Design review of an antibody Fv against SdhE

The target was the FAD assembly factor SdhE from Gammaproteobacteria: MSELSKLRWRCRRGAKELDVMFERYLEKGYAQSSEADRQAFDKLLEIQDPKLLRYMLSQEAPDSQELLDIVSKIQSIPPN

The starting Fv: VH: EVQLVESGGGLVQPGGSLRLSCAASGFSLGSHQMHWVRQAPGKGLEWVASIFPNIDSTSYADSVKGRFTISADTSKNTAYLQMNSLRAEDTAVYYCARNINFRFSYWGQGTLVTVSS VL: DIQMTQSPSSLSASVGDRVTITCRASQSINKYLAWYQQKPGKAPKLLIYSASNLESGVPSRFSGSRSGTDFTLTISSLQPEDFATYYCQQGYTTPATFGQGTKVEIK

This is the structural model for those sequences.
Amino acid sequence: MSELSKLRWRCRRGAKELDVMFERYLEKGYAQSSEADRQAFDKLLEIQDPKLLRYMLSQEAPDSQELLDIVSKIQSIPPN
Amino acid sequence: EVQLVESGGGLVQPGGSLRLSCAASGFSLGSHQMHWVRQAPGKGLEWVASIFPNIDSTSYADSVKGRFTISADTSKNTAYLQMNSLRAEDTAVYYCARNINFRFSYWGQGTLVTVSS
Amino acid sequence: DIQMTQSPSSLSASVGDRVTITCRASQSINKYLAWYQQKPGKAPKLLIYSASNLESGVPSRFSGSRSGTDFTLTISSLQPEDFATYYCQQGYTTPATFGQGTKVEIK
């Protein structure tokens, strides 16, 4: 299983909003992301879904600058 | 240059409706969380609603939930606030504002809504 | 909801005075506190974000500080154009909430 396939599996959270945003990021933004952003994304995916959802919907501010930066990048990617 | 221009305010009777517009220029509205914040005459600031078009996320203050609907048309770079079942306590200047990293960096000039018999 | 308690509600000071305005959050908001200036008939203007960061174009006489859940806006040398009402705002959690405001009058 490729590293990208493993990453796609981690991005399936079962919450519609999360799944849509992460799939969009994987398709449109991940390849152009810096190593720092990719590492921050790995940390972001370890956050439990209730808090992760609050971050991604801008209902709670992230606890670190690196998480703030990656959340902002994912949010900036437009829908199809 | 970033600009936000509100319109659509006016005098309306209790129970009536208005739609406010916030025309944005100098940035793509879909990429930012947009907010409505209101200020009753002589009073402080009260957050009303937010929309983040790229992630299809909306939120509302309890005081307006079920009566107001925030929306956006990214092709027109414009956000809207549909206000139904208006009450006297909704009388305020309504500002649209752009959120950047959890603060309101840009504000429009405001549009006055007066709800009076 | 997070309540923001702002103090004082009004003050009068002379040009050149040091002015401080305080804001207390009802719970931790990390550094997610902003300060705004509002002049009569105008929209609020962002001065300070993340408790202590000066917004671009804002004069350096404005500063912000944090001690736990207590936040302070300081104007080091009050100028005539600083006559305004000042608001704090937490952006940590929805709903965003504001202090009730501090009116600064120049004598």
């Amino acid at each position: 299983m490729s590293e990208l396939s493993k990453l796609r599996w981690r991005c399936r959270r079962g919450a519609k909003e999360l799944d849509v945003m992460f799939e969009r990021y994987l398709e449109k933004g991940y390849a152009q992301s810096s190593e720092a952003d990719r590492q921050a994304f790995d940390k972001l995916l370890e956050i439990q879904d209730p808090k992760l959802l609050r971050y991604m919907l801008s209902q709670e501010a992230p606890d670190s600058q690196e998480l703030l930066d990656i959340v902002s990048k994912i949010q900036s990617i437009p829908p199809n | 240059e970033v600009q936000l221009v509100e319109s659509g305010g006016g005098l309306v009777q209790p129970g009536g409706s208005l739609r406010l517009s916030c025309a944005a220029s100098g940035f793509s509205l879909g990429s930012h969380q947009m907010h409505w914040v209101r200020q009753a005459p002589g009073k402080g600031l009260e957050w009303v609603a937010s929309i983040f078009p790229n992630i299809d996320s909306t939120s509302y203050a309890d005081s307006v939930k079920g009566r107001f609907t925030i929306s956006a048309d990214t092709s027109k770079n414009t956000a809207y606030l549909q206000m139904n079942s208006l009450r006297a306590e909704d009388t305020a200047v309504y500002y649209c504002a752009r959120n950047i990293n959890f603060r309101f960096s840009y504000w429009g000039q405001g549009t006055l809504v007066t709800v009076s018999s | 909801d997070i309540q923001m308690t702002q103090s004082p509600s009004s003050l009068s000071a002379s040009v050149g005075d040091r002015v401080t305005i305080t804001c207390r959050a009802s719970q931790s908001i990390n550094k997610y506190l902003a300060w705004y200036q509002q002049k009569p008939g105008k929209a609020p203007k962002l001065l300070i974000y993340s408790a202590s960061n000066l917004e671009s174009g804002v004069p350096s006489r404005f500063s912000g500080s944090r001690s736990g859940t207590d936040f302070t806006l300081t104007i080091s040398s009050l100028q005539p154009e600083d006559f305004a009402t000042y608001y704090c705002q937490q952006g940590y959690t929805t709903p965003a909430t504001f202090g009730q405001g501090t009116k600064v009058e120049i004598k």

The site comprised helical SdhE residues (Glu17 to Arg24, Met56, Leu57 and Gln65 to Ser76) and two loops, Ser58 to Asp63 and Ile77 to Pro79. CDR-H2 lay against Met21, Arg24, Leu57 and the stretch from Gln75 onward, CDR-H3 met Leu68, Ser72 and the first loop, and VL ran along that same loop. Antibody residues are marked VH or VL and numbered sequentially along each chain; unmarked residues belong to SdhE. All structures and outcomes here were predicted by a model, and real binding may differ.

1. VH Gln33Thr/VL Thr94His ranked far worse than the starting design. VH Gln33 had grazed Leu57 and Ser58, while the shorter threonine reached only Ser58. VL His94 kept the main-chain hydrogen bond and packing with Gln59, and CDR-H2 shifted slightly. These small changes did not explain so large a drop.

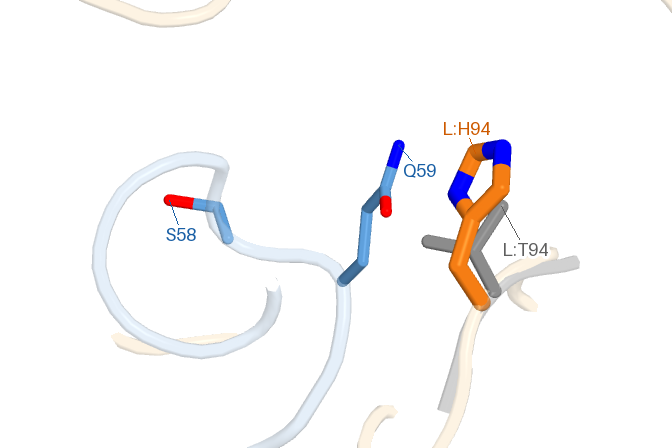
VL Thr94His beside Ser58 and Gln59, with the old side chain gray, the new one orange and target residues blue. In every panel, a dashed line is a polar contact in that particular model; the text follows the consensus of the predictions, so the two can differ.

2. VH Phe52Glu/VL Thr93Ser also ranked far worse, and the model could not place the Fv with confidence. VH Phe52 had rested on Gln75, whereas VL Thr93 had only brushed Gln59 and Glu60. Trading a packed ring for a charge was the likelier cause, though this was not tested alone.

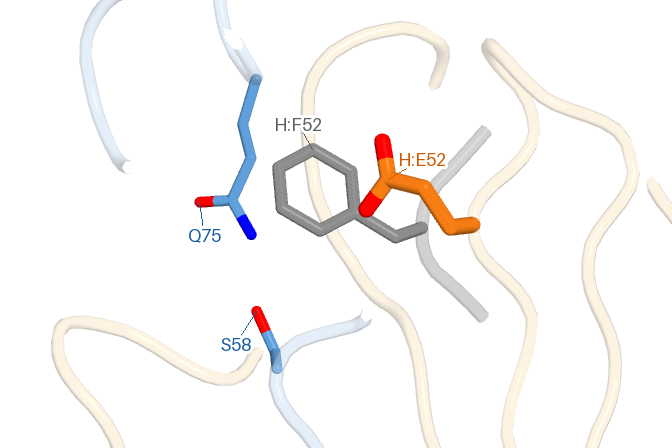
VH Phe52Glu with target Ser58 and Gln75.

3. With VH Phe52Tyr/Phe102Ile, the candidate fell far below the starting design and again had no reliable placement. VH Phe102 had fitted among Ser58, Glu60, Ala61, Pro62 and Leu68, a broad surface that isoleucine would struggle to cover. The added hydroxyl at VH 52 may also have fitted poorly.

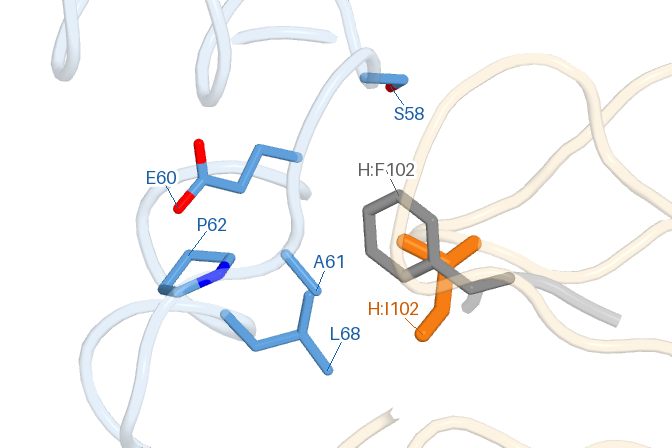
VH Phe102Ile with target Ser58, Glu60, Ala61, Pro62 and Leu68.

4. VL Tyr92Lys/Thr93Leu ranked better and became the current lead. VL Tyr92 had packed against Ala61. Lysine kept the main-chain hydrogen bond there, added bonding to the Ala61 backbone and formed salt bridges with Glu60 and Asp63. VL Leu93 lay against Glu60, which threonine had only skimmed, and VH Gln33 gained a hydrogen bond to Ser58. A positive charge plausibly suited this acidic loop, but either edit could have contributed.

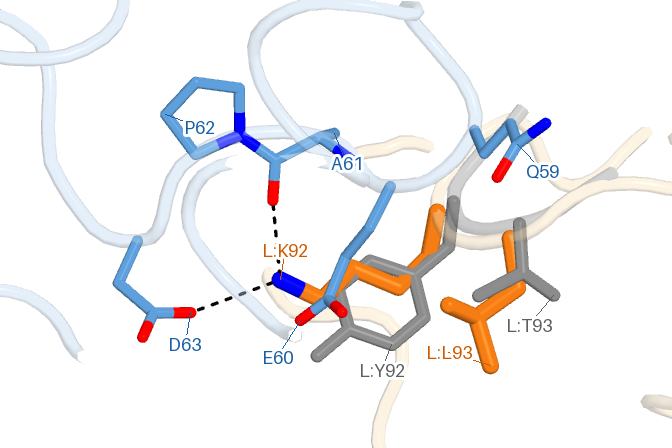
VL Tyr92Lys/Thr93Leu along the target loop from Gln59 to Asp63.

5. VH Asn54Phe/VL Thr94Val ranked about level with the current lead and was not kept. VH Asn54 had hydrogen-bonded to Arg24 and the backbone of Gln75 and Ile77. Phenylalanine instead lay against Val20, Met21 and Arg24, perhaps repaying the lost bonds with nonpolar contact. VL Val94 held Gln59 as before.

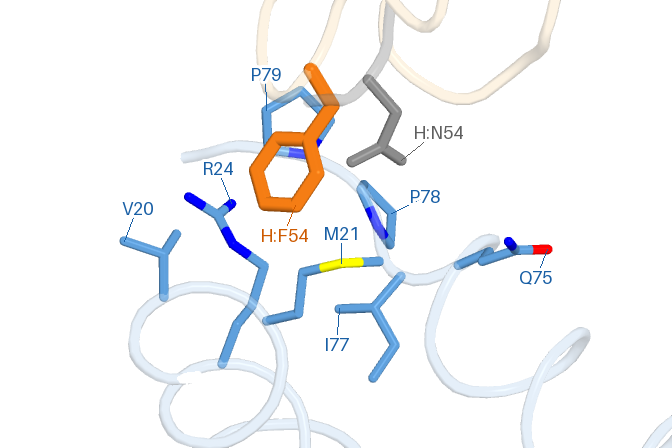
VH Asn54Phe with target Val20, Met21, Arg24, Gln75 and Ile77.

6. The candidate carrying VH Asn54Trp/Phe102Ile ranked worse. Tryptophan exchanged the asparagine's hydrogen bonds for packing on Val20, Met21, Arg24 and Pro79. VH Ile102 kept only faint contact with Ala61 and Leu68, although VL Tyr32 now reached Pro62 and Leu68. Since a ring had been tolerated at VH 54, the loss of VH Phe102 seemed the stronger explanation.

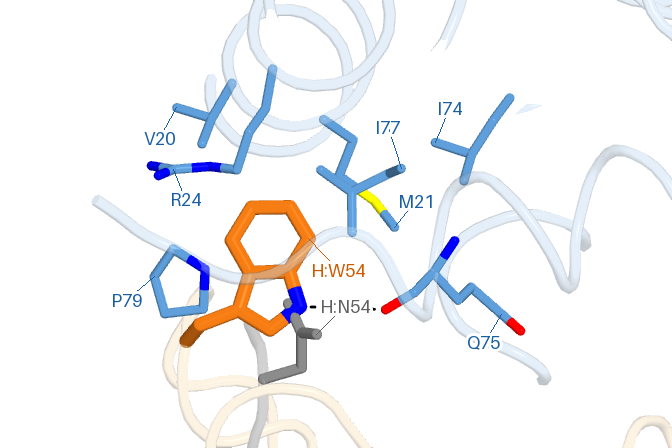
VH Asn54Trp with target Val20, Met21, Arg24 and Pro79.

7. VH Ser57Phe/VL Thr94Ala ranked better, and both edits were carried into the current lead. VH Ser57 had scarcely reached the target's Leu57, while phenylalanine packed against both that leucine and Gln59. VL Ala94 preserved the threonine's contacts with Gln59. The newly covered surface suggested that the ring drove the gain, though it was not isolated.

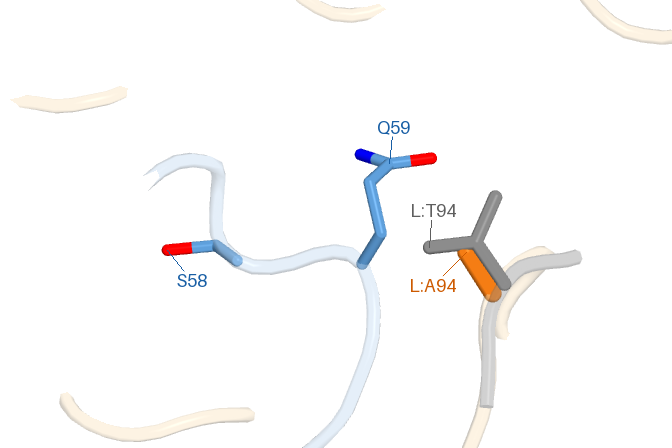
VL Thr94Ala with target Ser58 and Gln59.

8. VH Gln33Leu/VL Tyr32Val ranked far worse than the current lead. Leucine could not make the glutamine's hydrogen bond to Ser58. Valine still met Ala61 but lacked the tyrosine's bond to the Pro62 backbone. CDR-H2 also lost its hold on Arg24 and the VH Phe52 contact with Met21, so the disturbance appeared to spread beyond the edited positions.

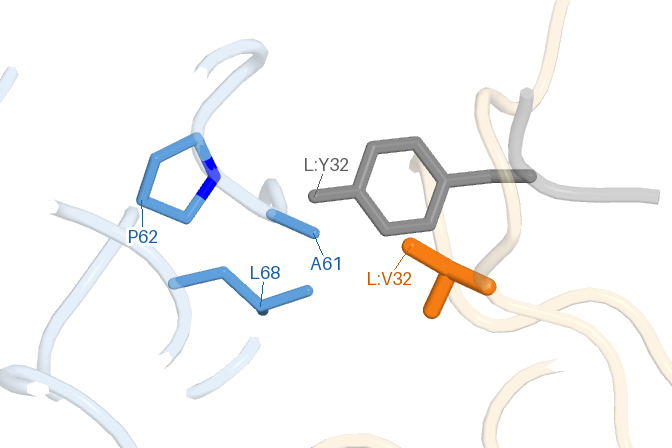
VL Tyr32Val with target Ala61, Pro62 and Leu68.

9. VH Asn54Thr/Asn101Lys left the ranking essentially unchanged and was set aside. Threonine retained the bonds to Arg24 and Ile77 but not to Gln75, which bonded to VH Gln33 instead. VH Lys101 stayed on Leu68 and swapped a hydrogen bond to Ser72 for packing there and a salt bridge with Asp69. Gains and losses may have balanced.

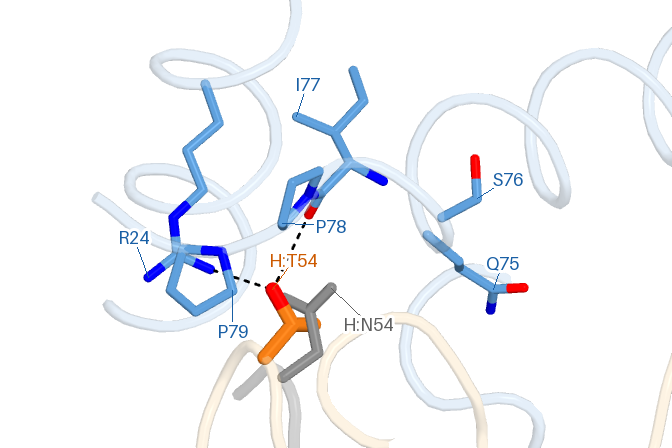
VH Asn54Thr with target Arg24 and Gln75 to Pro79.

10. For VH Asn101Lys/VL Lys31Tyr, the ranking was again much the same, and the current lead stood. VH Lys101 paired with Asp69 at the cost of the Ser72 bond. VL Tyr31 bonded to the backbone of Gln65, replacing the lysine's bond to that residue. Both edits seemed merely to exchange one polar contact for another.

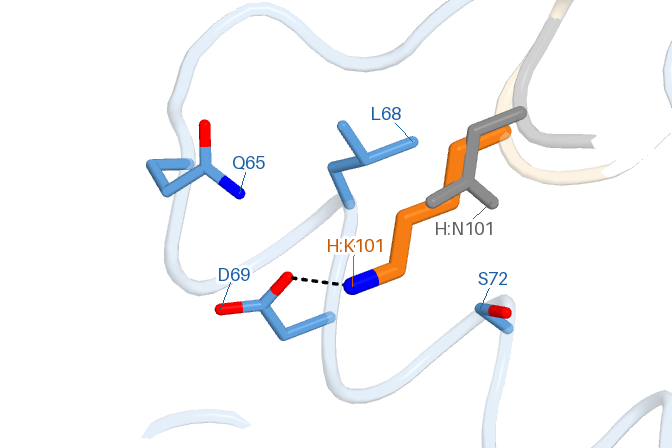
VH Asn101Lys with target Gln65, Leu68, Asp69 and Ser72.

11. VL Tyr32Thr/Lys92Leu ranked worse. Threonine lost the Pro62 bond and only skimmed Ala61. Leucine kept the main-chain link to Ala61 but could not form salt bridges with Glu60 and Asp63, and VL Lys31 let go of Gln65. Both edits stripped polar contacts from one loop, and their costs could not be separated.

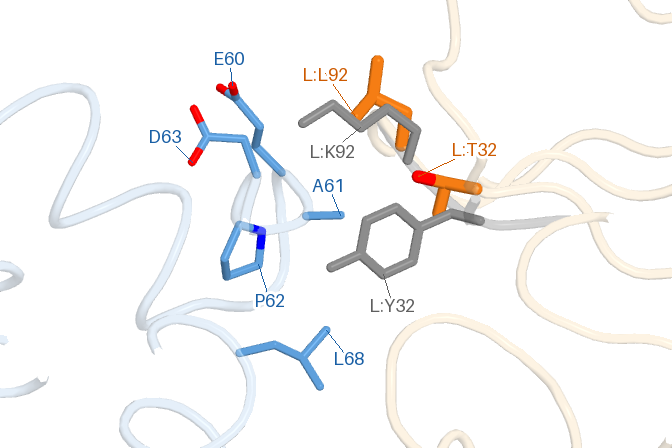
VL Tyr32Thr/Lys92Leu with target Glu60 to Asp63 and Leu68.

12. VL Asn30Lys/Ala94Tyr ranked neither better nor worse and was not adopted. Like the asparagine, VL Lys30 stayed at the fringe of Asp63, forming no salt bridge. VL Tyr94 met Gln59 just as alanine had, consistent with a position that worked mainly through its backbone.

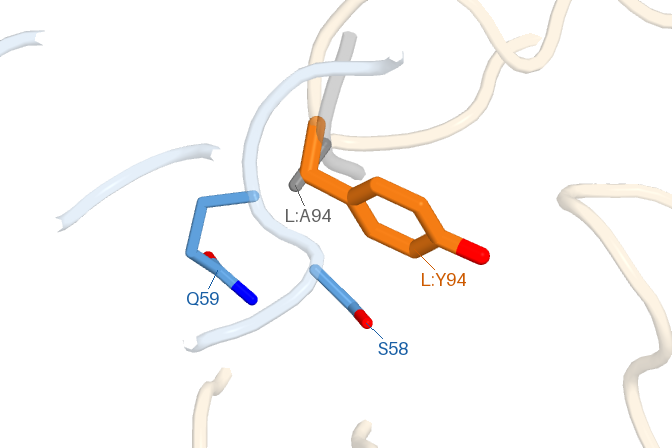
VL Ala94Tyr with target Ser58 and Gln59.

13. VH Asn54Leu/Phe57Val came out below the current lead. Leucine lay against Arg24 with neither the asparagine's hydrogen bonds nor the wider packing of a ring. Valine lost Gln59 and only grazed Glu17 and the target's Leu57, probably being too short to cover that patch.

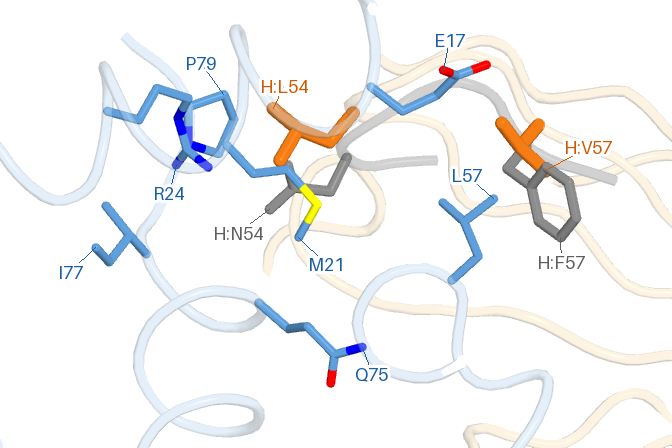
VH Asn54Leu/Phe57Val with target Glu17, Arg24, Leu57, Gln59, Gln75 and Ile77.

14. A worse ranking followed VH Asn54Thr/VL Tyr32Gly. Glycine gave up the tyrosine's contacts with Ala61 and Pro62, and VL Lys31 lost Gln65. VH Thr54 this time made none of the asparagine's hydrogen bonds. New bonds from VL Asn30 to Asp63 and VH Gln33 to Gln75 did not compensate. As the threonine had been tolerated in candidate 9, the missing tyrosine was the likelier cause.

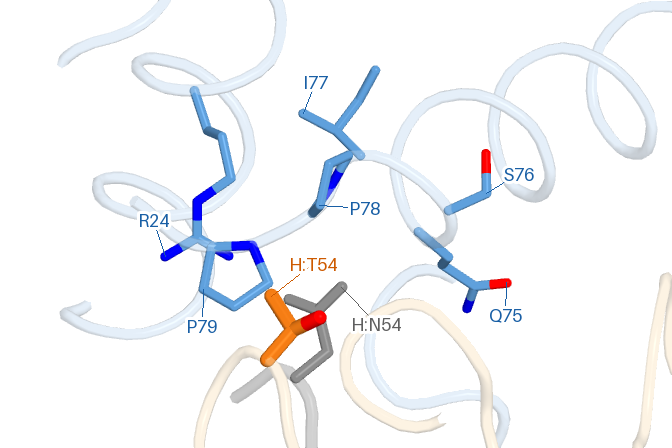
VH Asn54Thr with target Arg24, Gln75, Ile77 and Pro79.

15. VL Tyr32Phe/Gly91Asn ranked worse than the current lead. Phenylalanine packed on Ala61 and Pro62 but had no hydroxyl to bond to the Pro62 backbone. VL Asn91 was as marginal to Ala61 as glycine had been. VL Asn30 gained a bond to Asp63, while VH Asn101 left Leu68. The hydroxyl may have mattered, though replacing a glycine could also have strained CDR-L3.

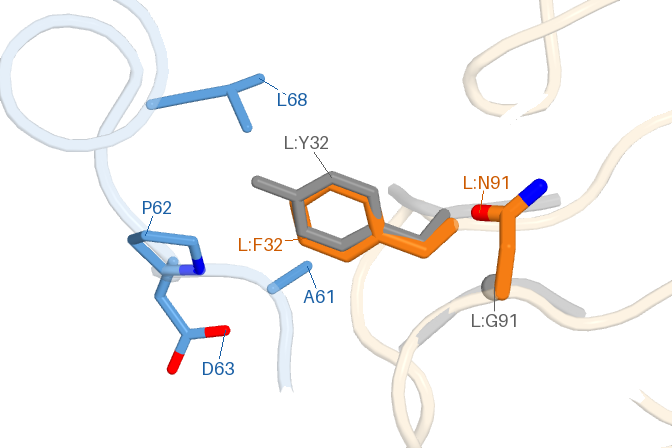
VL Tyr32Phe/Gly91Asn with target Ala61, Pro62, Asp63 and Leu68.

16. VH Phe52Leu/Phe57Leu ranked worse. VH Leu52 made only glancing contact with Met21 and Gln75, where the ring had packed, and with Met56. VH Leu57 kept the target's Leu57 but lost Gln59, and VH Asn54 lost its side-chain bond to Arg24. Hydrophobicity alone apparently could not replace the reach and flat faces of the rings.

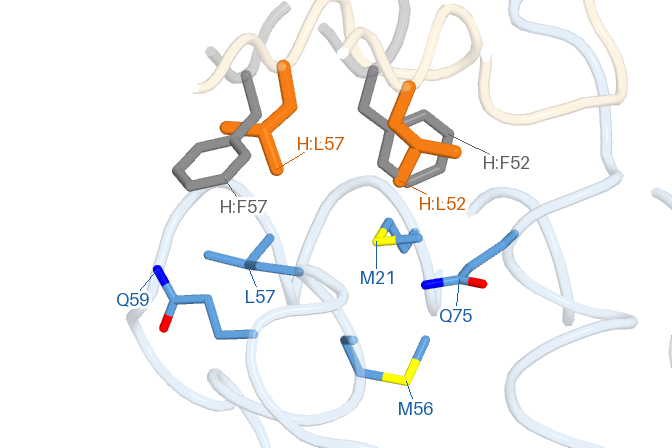
VH Phe52Leu/Phe57Leu with target Met21, Met56, Leu57, Gln59 and Gln75.

The best design was candidate 7, which carried VH Ser57Phe and VL Tyr92Lys/Thr93Leu/Thr94Ala. It ranked far better than the start, with a confidently predicted interface.

Its sequence: VH: EVQLVESGGGLVQPGGSLRLSCAASGFSLGSHQMHWVRQAPGKGLEWVASIFPNIDFTSYADSVKGRFTISADTSKNTAYLQMNSLRAEDTAVYYCARNINFRFSYWGQGTLVTVSS VL: DIQMTQSPSSLSASVGDRVTITCRASQSINKYLAWYQQKPGKAPKLLIYSASNLESGVPSRFSGSRSGTDFTLTISSLQPEDFATYYCQQGKLAPATFGQGTKVEIK

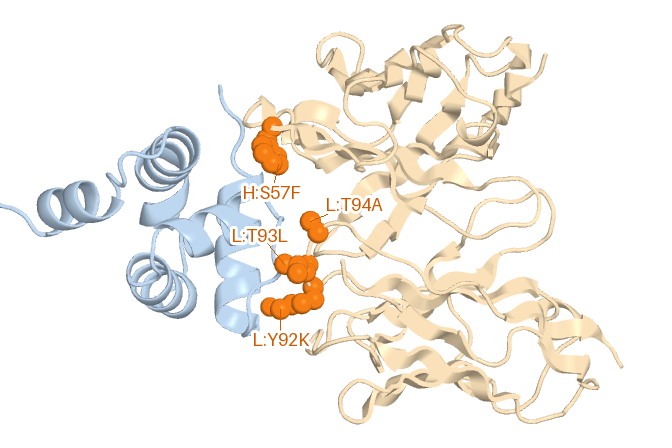
The final complex, with the target pale blue, the Fv pale orange and side chains that differ from the start as orange spheres.

Because edits came in pairs, each position's preference remained an inference. The predictions favored phenylalanine at VH 52 against Met21 and Gln75, at VH 57 against Leu57 and Gln59, and at VH 102 between the Ser58 loop and Leu68, with VH Ile55 covering Glu17, Met21 and Leu57. On the acidic loop they favored VL Lys92 for Glu60 and Asp63, VL Leu93 against Glu60, and VL Tyr32 for its ring on Ala61 and its bond to the Pro62 backbone. VH Gln33 appeared best kept for Ser58.

Main-chain bonds from VL 92 and 94 to Ala61 and Gln59 persisted across varied side chains, and VL 94 accepted residues from alanine to tyrosine. VH 54 could use asparagine, threonine or phenylalanine beside Arg24, while lysine at VH 101 or VL 30 brought no evident gain. The changes to avoid, by these predictions, were shrinking the rings at VH 52, 57 and 102, making VH 52 polar, replacing VL Tyr32 or VH Gln33, and removing the positive charge at VL 92.